Interviewer: The target is an oxidoreductase-like domain-containing protein from Gammaproteobacteria, possibly just one domain of it.

Target sequence: MKKPDTRTAMARLIGEIRAALPFDAPETRYCGDDCRFCAPKLLAYLESELEEWEQRLADGGRPDFGDLNRLARSARRIHRALQRNGLLPASAADAGQEHDRQTENEP

Starting nanobody, numbered sequentially: QVQLVESGGGLVQAGGSLRLSCAASGISVSSYTMAWYRQDPGKQRALVARIRIDGSITYDDSVKGRFTISRDNAKNTVHLQMNSLKPEDTAVYYCNADLPLLLIEYWGQGTQVTVSS

A model of the two together, with the target as the first chain:
Amino acid sequence: MKKPDTRTAMARLIGEIRAALPFDAPETRYCGDDCRFCAPKLLAYLESELEEWEQRLADGGRPDFGDLNRLARSARRIHRALQRNGLLPASAADAGQEHDRQTENEP
Amino acid sequence: QVQLVESGGGLVQAGGSLRLSCAASGISVSSYTMAWYRQDPGKQRALVARIRIDGSITYDDSVKGRFTISRDNAKNTVHLQMNSLKPEDTAVYYCNADLPLLLIEYWGQGTQVTVSS
């Protein structure tokens, strides 16, 4: 990889987040019993952050590495939460366990 | 559910060709960095070829000029055209889909390629 600037890195991160999370899917209407997990609220909040960054990039803004790290961490946390609640497919680490009668990489 | 299903492996004589296919479901191959890895017995998986979202491609030096990775967005598949095969290309080949900034990765089950001398 060439040395991408932070603007290029943010655009790529936004693309990855939109590929990984189901912002448009109606089946993500789940909110957990304890009110700590609500997929529609988490996804709406994250999507508003993505739209803000898309606008800032269009306006010539330059994220710093802290911005990248915070957005990536937030997206990964939301992805894991949806996954634990059955709203997303299993990750690569989990996929081998789900379709085999036996997995050698049991946690 | 995300699935990557490889096909096209088999036994072939040295100098021959094979075309591997990876059919994806649950993701769009245009939205992921797609790759082929191979694993020799007793070794770690090693990168063979990678095609990134922007279309840029990386090959391991040992396969340059012989292998070609490609992506068919309409059929949601990734291919590895393997020409001029050598016995040292014998391995299990795995399809990989990756979002490196989110640390999200999917693997296929693998397909055996055996090249006889």
């Amino acid at each position: 990889m060439k040395k991408p600037d932070t603007r290029t890195a943010m655009a790529r991160l936004i693309g990855e987040i939109r590929a990984a999370l189901p912002f448009d899917a109606p089946e993500t209407r789940y909110c957990g019993d304890d009110c700590r997990f609500c997929a529609p609220k988490l996804l709406a909040y994250l999507e508003s952050e993505l739209e803000e960054w898309e606008q800032r990039l269009a306006d010539g803004g330059r994220p710093d590495f802290g911005d990248l790290n915070r957005l990536a961490r937030s997206a990964r946390r939301i992805h894991r939460a949806l996954q634990r609640n059955g709203l997303l497919p299993a990750s690569a680490a989990d996929a081998g366990q789900e379709h085999d009668r036996q997995t050698e990489n049991e946690p | 559910q995300v699935q990557l299903v490889e096909s096209g492996g088999g036994l072939v004589q040295a100098g021959g060709s094979l075309r591997l296919s990876c059919a994806a479901s649950g993701i769009s191959v245009s939205s992921y960095t797609m790759a082929w890895y191979r694993q020799d017995p007793g070794k770690q998986r090693a990168l063979v070829a990678r095609i990134r979202i922007d279309g840029s491609i990386t090959y391991d030096d040992s396969v340059k000029g012989r292998f070609t990775i490609s992506r068919d967005n309409a059929k949601n598949t990734v291919h590895l055209q393997m020409n001029s095969l050598k016995p040292e290309d014998t391995a299990v080949y795995y399809c990989n889909a990756d979002l490196p900034l989110l640390l999200i990765e999917y693997w296929g089950q693998g397909t055996q390629v055996t090249v006889s001398s």

Where is the site?

Designer: Mainly on the target's helices, from A9 to A20 and A72 to H79, with loop residues nearby. The nanobody's CDR3, including L99 through I104, supplies most contacts, while its D54 forms a salt bridge with target R12. All structures and binding effects here are computed estimates, untested by experiment.

Interviewer: What does R52F/L99F/I104V do to the nanobody?

Designer: It is predicted to be strongly deleterious. Originally L99 rests against target E16 and A20, I104 meets target H79, and R52 in CDR2 has no steady contact. The mutant has no reliable pose, so the cause is unclear.

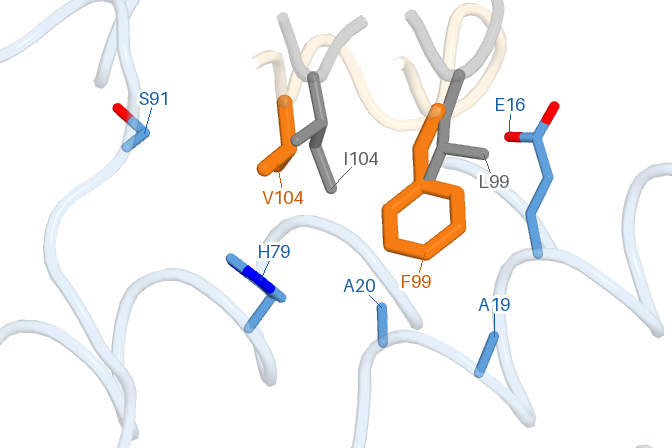
L99F and I104V near target E16, A20 and H79, with old side chains gray, new ones orange and target residues blue. Each close-up shows one of several predicted models, with close polar atoms joined by dashes; the text counts only contacts that most of the models share.

Interviewer: And S28T/I53P?

Designer: It ranks higher and becomes the working design. Neither position, in CDR1 and CDR2 respectively, steadily touches the target before or after. The pose shifts, perhaps through altered loop shape, but contacts don't explain the gain.

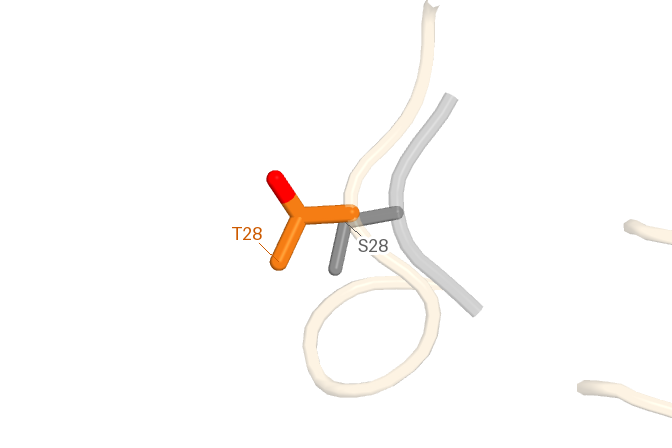
S28T, with no target residue close enough to draw.

Interviewer: What about adding L102F/L103N?

Designer: The modelled interaction gets weaker. L102 lies against target L13, E16, I17 and R76, with a backbone hydrogen bond to E16. Phenylalanine reaches target A20, A75 and H79 but loses L13 and that bond. N103 gives up leucine's contact with target R76, and the shifted pose brings binder R52 near the similarly charged target R12.

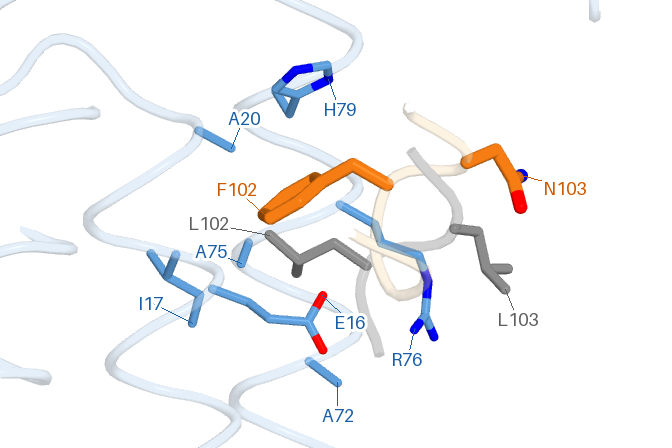
L102F and L103N near target E16, I17, R76 and H79.

Interviewer: How about P100I/L102F?

Designer: The calculation strongly disfavors it and finds no dependable pose. P100 only grazes target E16, but its ring may help shape CDR3. Either mutation could be responsible.

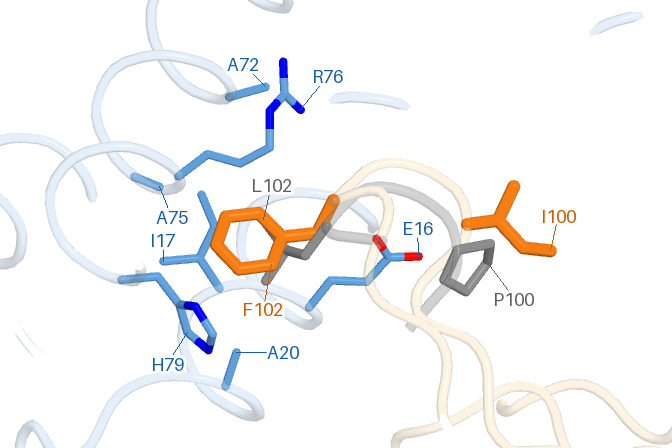
P100I and L102F near target E16, I17 and R76.

Interviewer: What happens with L99A/L103I?

Designer: It ranks far lower. A99 still touches target E16 but no longer reaches A20, while I103 keeps the contact with target R76. Lost nonpolar packing is a plausible cause, though isoleucine's branching could also matter.

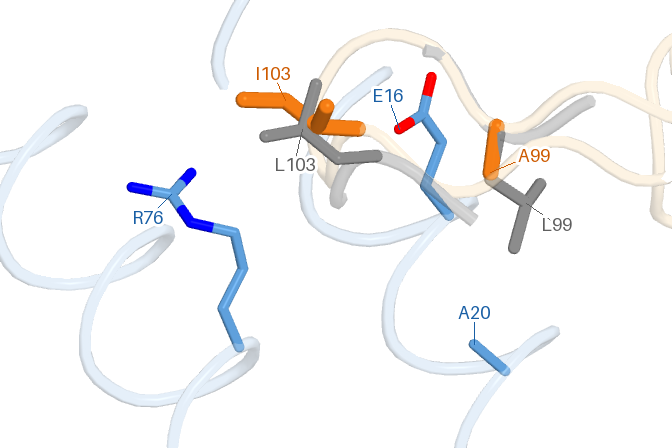
L99A and L103I beside target E16, A20 and R76.

Interviewer: And Y32L/L99F?

Designer: By the model, it is much less likely to bind. In CDR1, Y32 brushes target A19 and A20, whereas L32 meets E16. F99 adds target A19 to leucine's contacts, and binder Y106 gains a hydrogen bond to target H79 as the pose moves. These added contacts don't explain the drop.

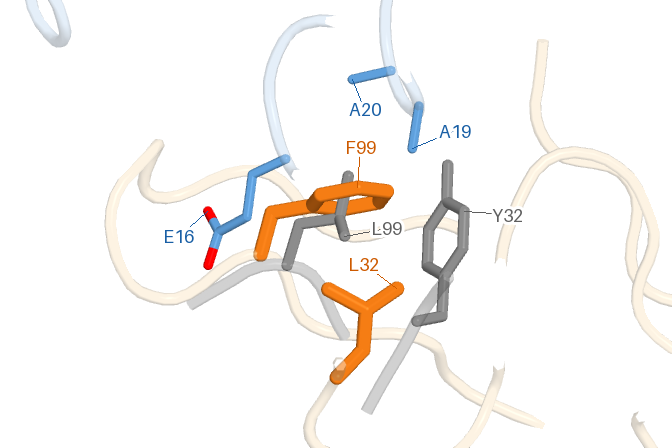
Y32L and L99F beside target E16, A19 and A20.

Interviewer: What about Y32F/L99I?

Designer: The predicted effect is strongly deleterious, with no trustworthy pose. These mutations only remove a hydroxyl and move a branch, so the fit around target A19 and A20 may be quite shape-sensitive.

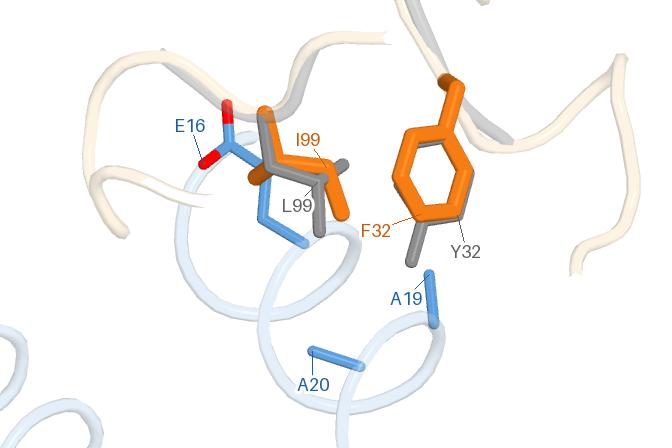
Y32F and L99I overlaid on the earlier pose, near target E16, A19 and A20.

Interviewer: How does L102K/L103G/I104H fare?

Designer: It ranks much lower, and the model cannot place it confidently. Three aliphatic side chains that cover target I17, R76 and H79 are replaced together. Lysine also puts positive charge where leucine meets R76, which may be unwelcome.

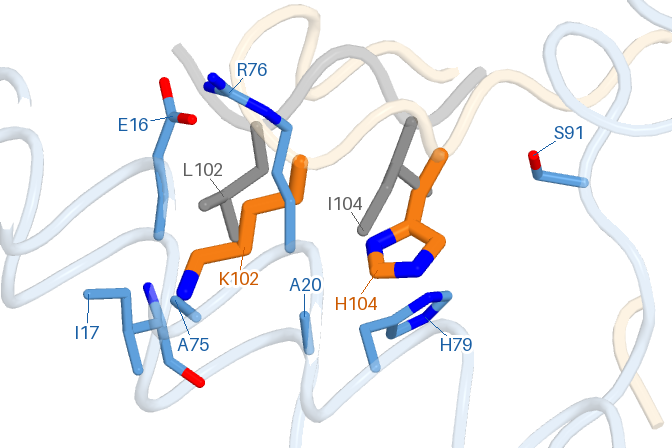
L102K and I104H overlaid on the earlier pose, near target I17, R76 and H79.

Interviewer: And L99K/L103W/I104S?

Designer: This is heavily disfavored by the calculation. Lysine could in principle pair with target E16, but no convincing pose emerges. Leucine's packing on target A20 and isoleucine's on H79 may be hard to replace with polar groups.

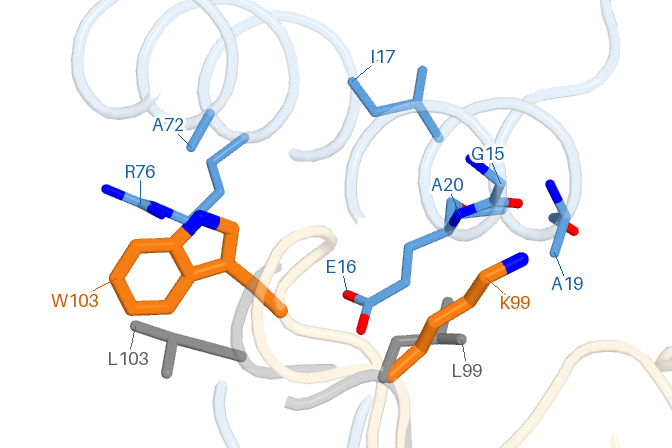
L99K and L103W overlaid on the earlier pose, near target E16, A20 and R76.

Interviewer: What does T33V/T58D/L101Y do?

Designer: The modelled interaction gets stronger, and this becomes the working design. Y101 retains leucine's packing on target R12, L13 and E16 and its backbone hydrogen bonds to E16 and R76, while extending to A9. As the pose shifts, binder P100 settles against target E16 and binder R52 approaches target R12. The larger ring may help, but V33 and D58 could contribute despite having no steady target contact.

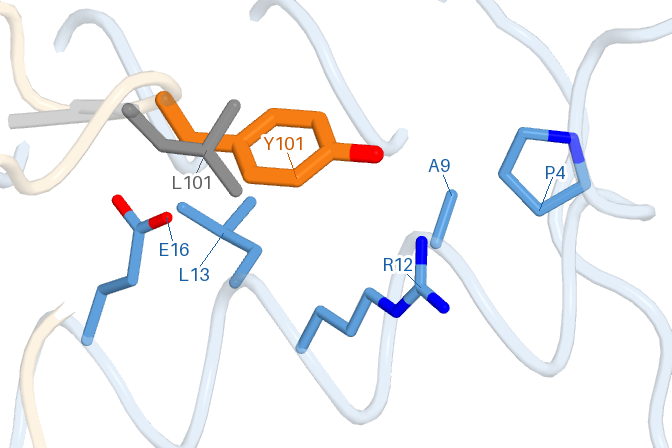
L101Y among target A9, R12, L13 and E16.

Interviewer: On that background, what about D54A/L99P/L102F?

Designer: It is predicted to be highly deleterious and has no reliable pose. Alanine cannot form the salt bridge to target R12, and proline constrains the CDR3 backbone. With L102 also changed, the causes can't be separated.

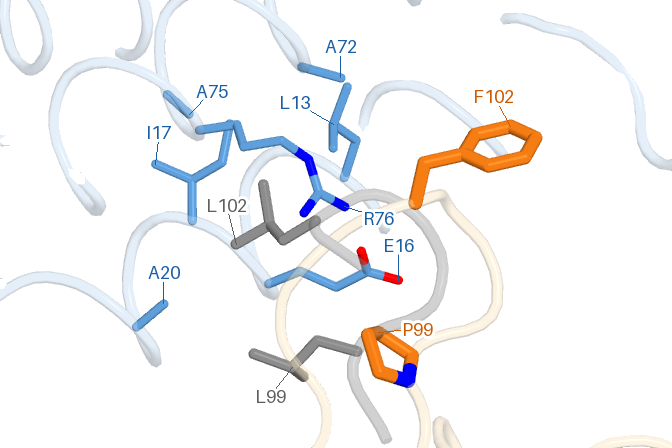
L99P and L102F near target E16, I17, A20 and R76.

Interviewer: And Y32I/L102F/I104V?

Designer: It ranks far below the working design. I32 hardly touches the target, and V104 loses target H79. F102 spreads onto target A20, A75 and H79, while binder L99 loses A20 and Y101 loses its hydrogen bond to target R76. The ring may be displacing its neighbors.

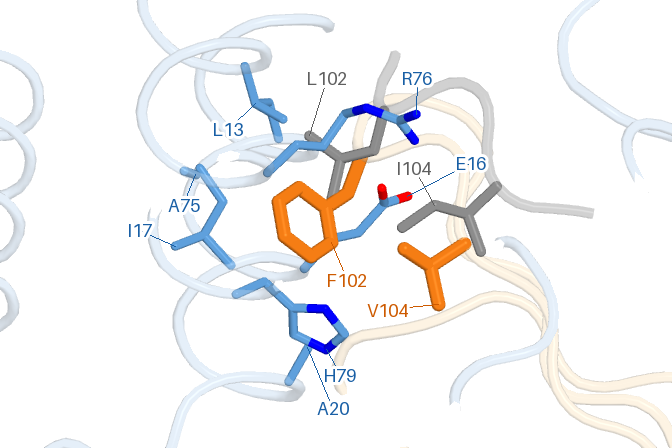
L102F and I104V near target A20, R76 and H79.

Interviewer: How about S31W/Y32M in CDR1?

Designer: The modelled interaction becomes much weaker. S31 just skims target A19, whereas tryptophan lies against R12 and G15. M32 has no steady contact. In the shifted pose, binder D54 loses its salt bridge and L99 loses target A20, which may outweigh the new packing.

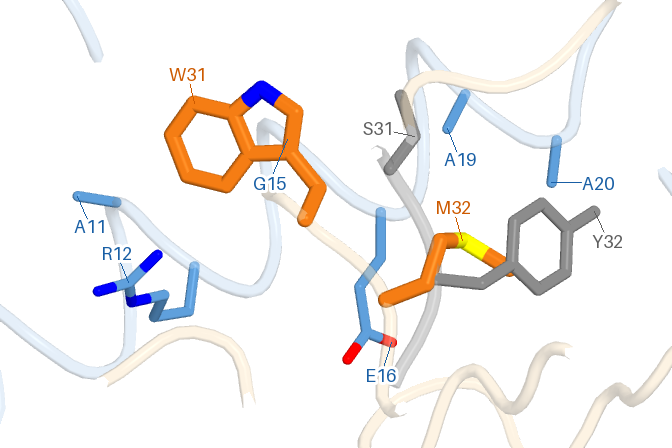
S31W and Y32M near target R12, G15 and A19.

Interviewer: What about Y101L/L103E?

Designer: It is predicted to be about neutral, so the working design stays. L101 gives up target A9, while E103 keeps the packing on target R76 and adds a salt bridge to it. Binder L102 regains target L13, and the pairing of binder D54 with target R12 disappears. Gains and losses may cancel.

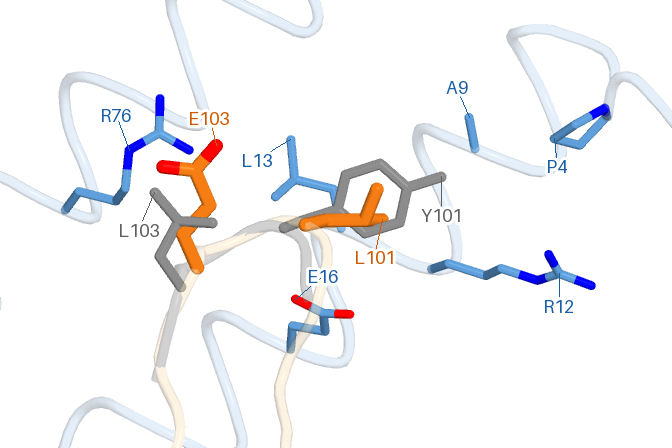
Y101L and L103E near target A9, R12 and R76.

Interviewer: And L99Y/Y101Q/L102F?

Designer: By the model, binding is far less likely, and no credible pose appears. All three positions normally lie against target E16. Two bulkier rings and a polar glutamine may disrupt that shared fit.

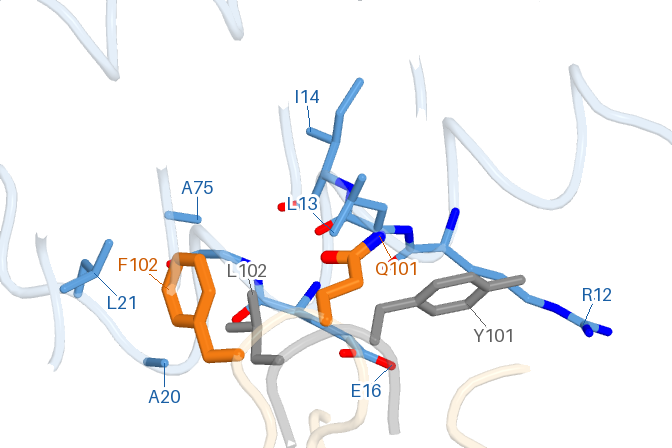
Y101Q and L102F overlaid on the earlier pose, near target R12, L13, E16 and I17.

Interviewer: What happens with P100S/L102Y?

Designer: The calculation strongly disfavors it, leaving the pose uncertain. Serine may loosen the loop where proline meets target E16, and tyrosine may be too large for leucine's place by target I17.

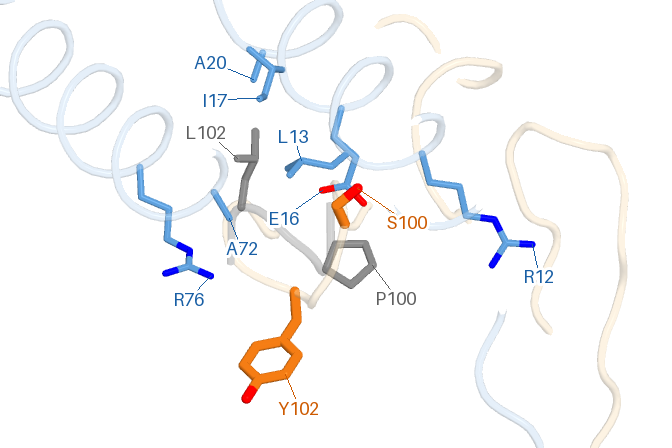
P100S and L102Y overlaid on the earlier pose, near target E16, I17 and R76.

Interviewer: And Y32W/D54T/L102F?

Designer: It ranks much lower. W32 only grazes target A19, and T54 cannot keep the salt bridge to target R12. F102 again contacts more of the target, while binder L99 loses target A20 and Y101 loses its hydrogen bond to target R76.

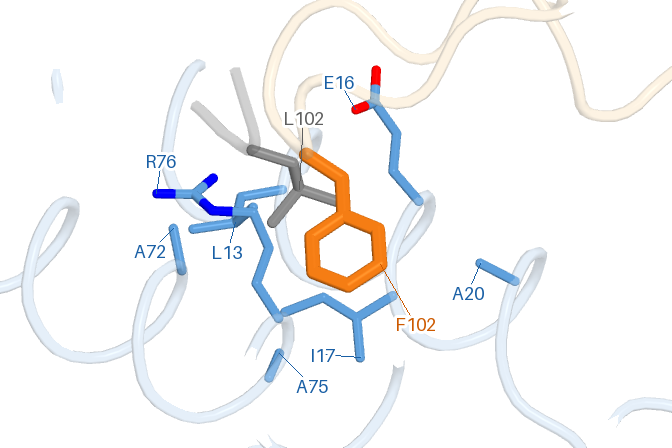
L102F among target L13, I17, A20 and R76.

Interviewer: Which design is best overall?

Designer: The one carrying S28T/T33V/I53P/T58D/L101Y. It ranks far above the start, with a moderately confident predicted interface.

Final sequence: QVQLVESGGGLVQAGGSLRLSCAASGITVSSYVMAWYRQDPGKQRALVARIRPDGSIDYDDSVKGRFTISRDNAKNTVHLQMNSLKPEDTAVYYCNADLPYLLIEYWGQGTQVTVSS

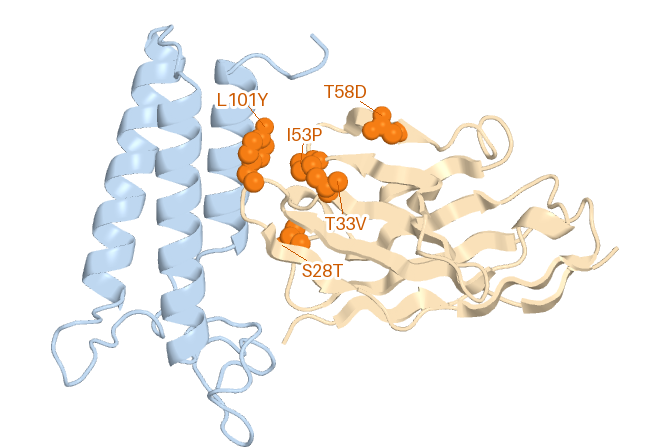
The final complex, with the target pale blue, the binder pale orange and mutated side chains as orange spheres.

Interviewer: So what does this target want from a binder?

Designer: The predictions favor a largely nonpolar CDR3 with backbone hydrogen bonds to target E16 and R76. That means leucine at 99 against target A20, proline at 100 by E16, tyrosine or leucine at 101 along R12 and L13, leucine at 102 against I17, and isoleucine at 104 on H79. Position 103 appears to accept leucine or glutamate beside target R76. Binder D54 complements target R12, though a comparable design does without that bridge.

The predictions argue against replacing binder L99 or Y32, or putting an aromatic ring at 102, even when it adds contacts. Every such design ranks lower, but each carries several mutations, so these preferences remain inferences.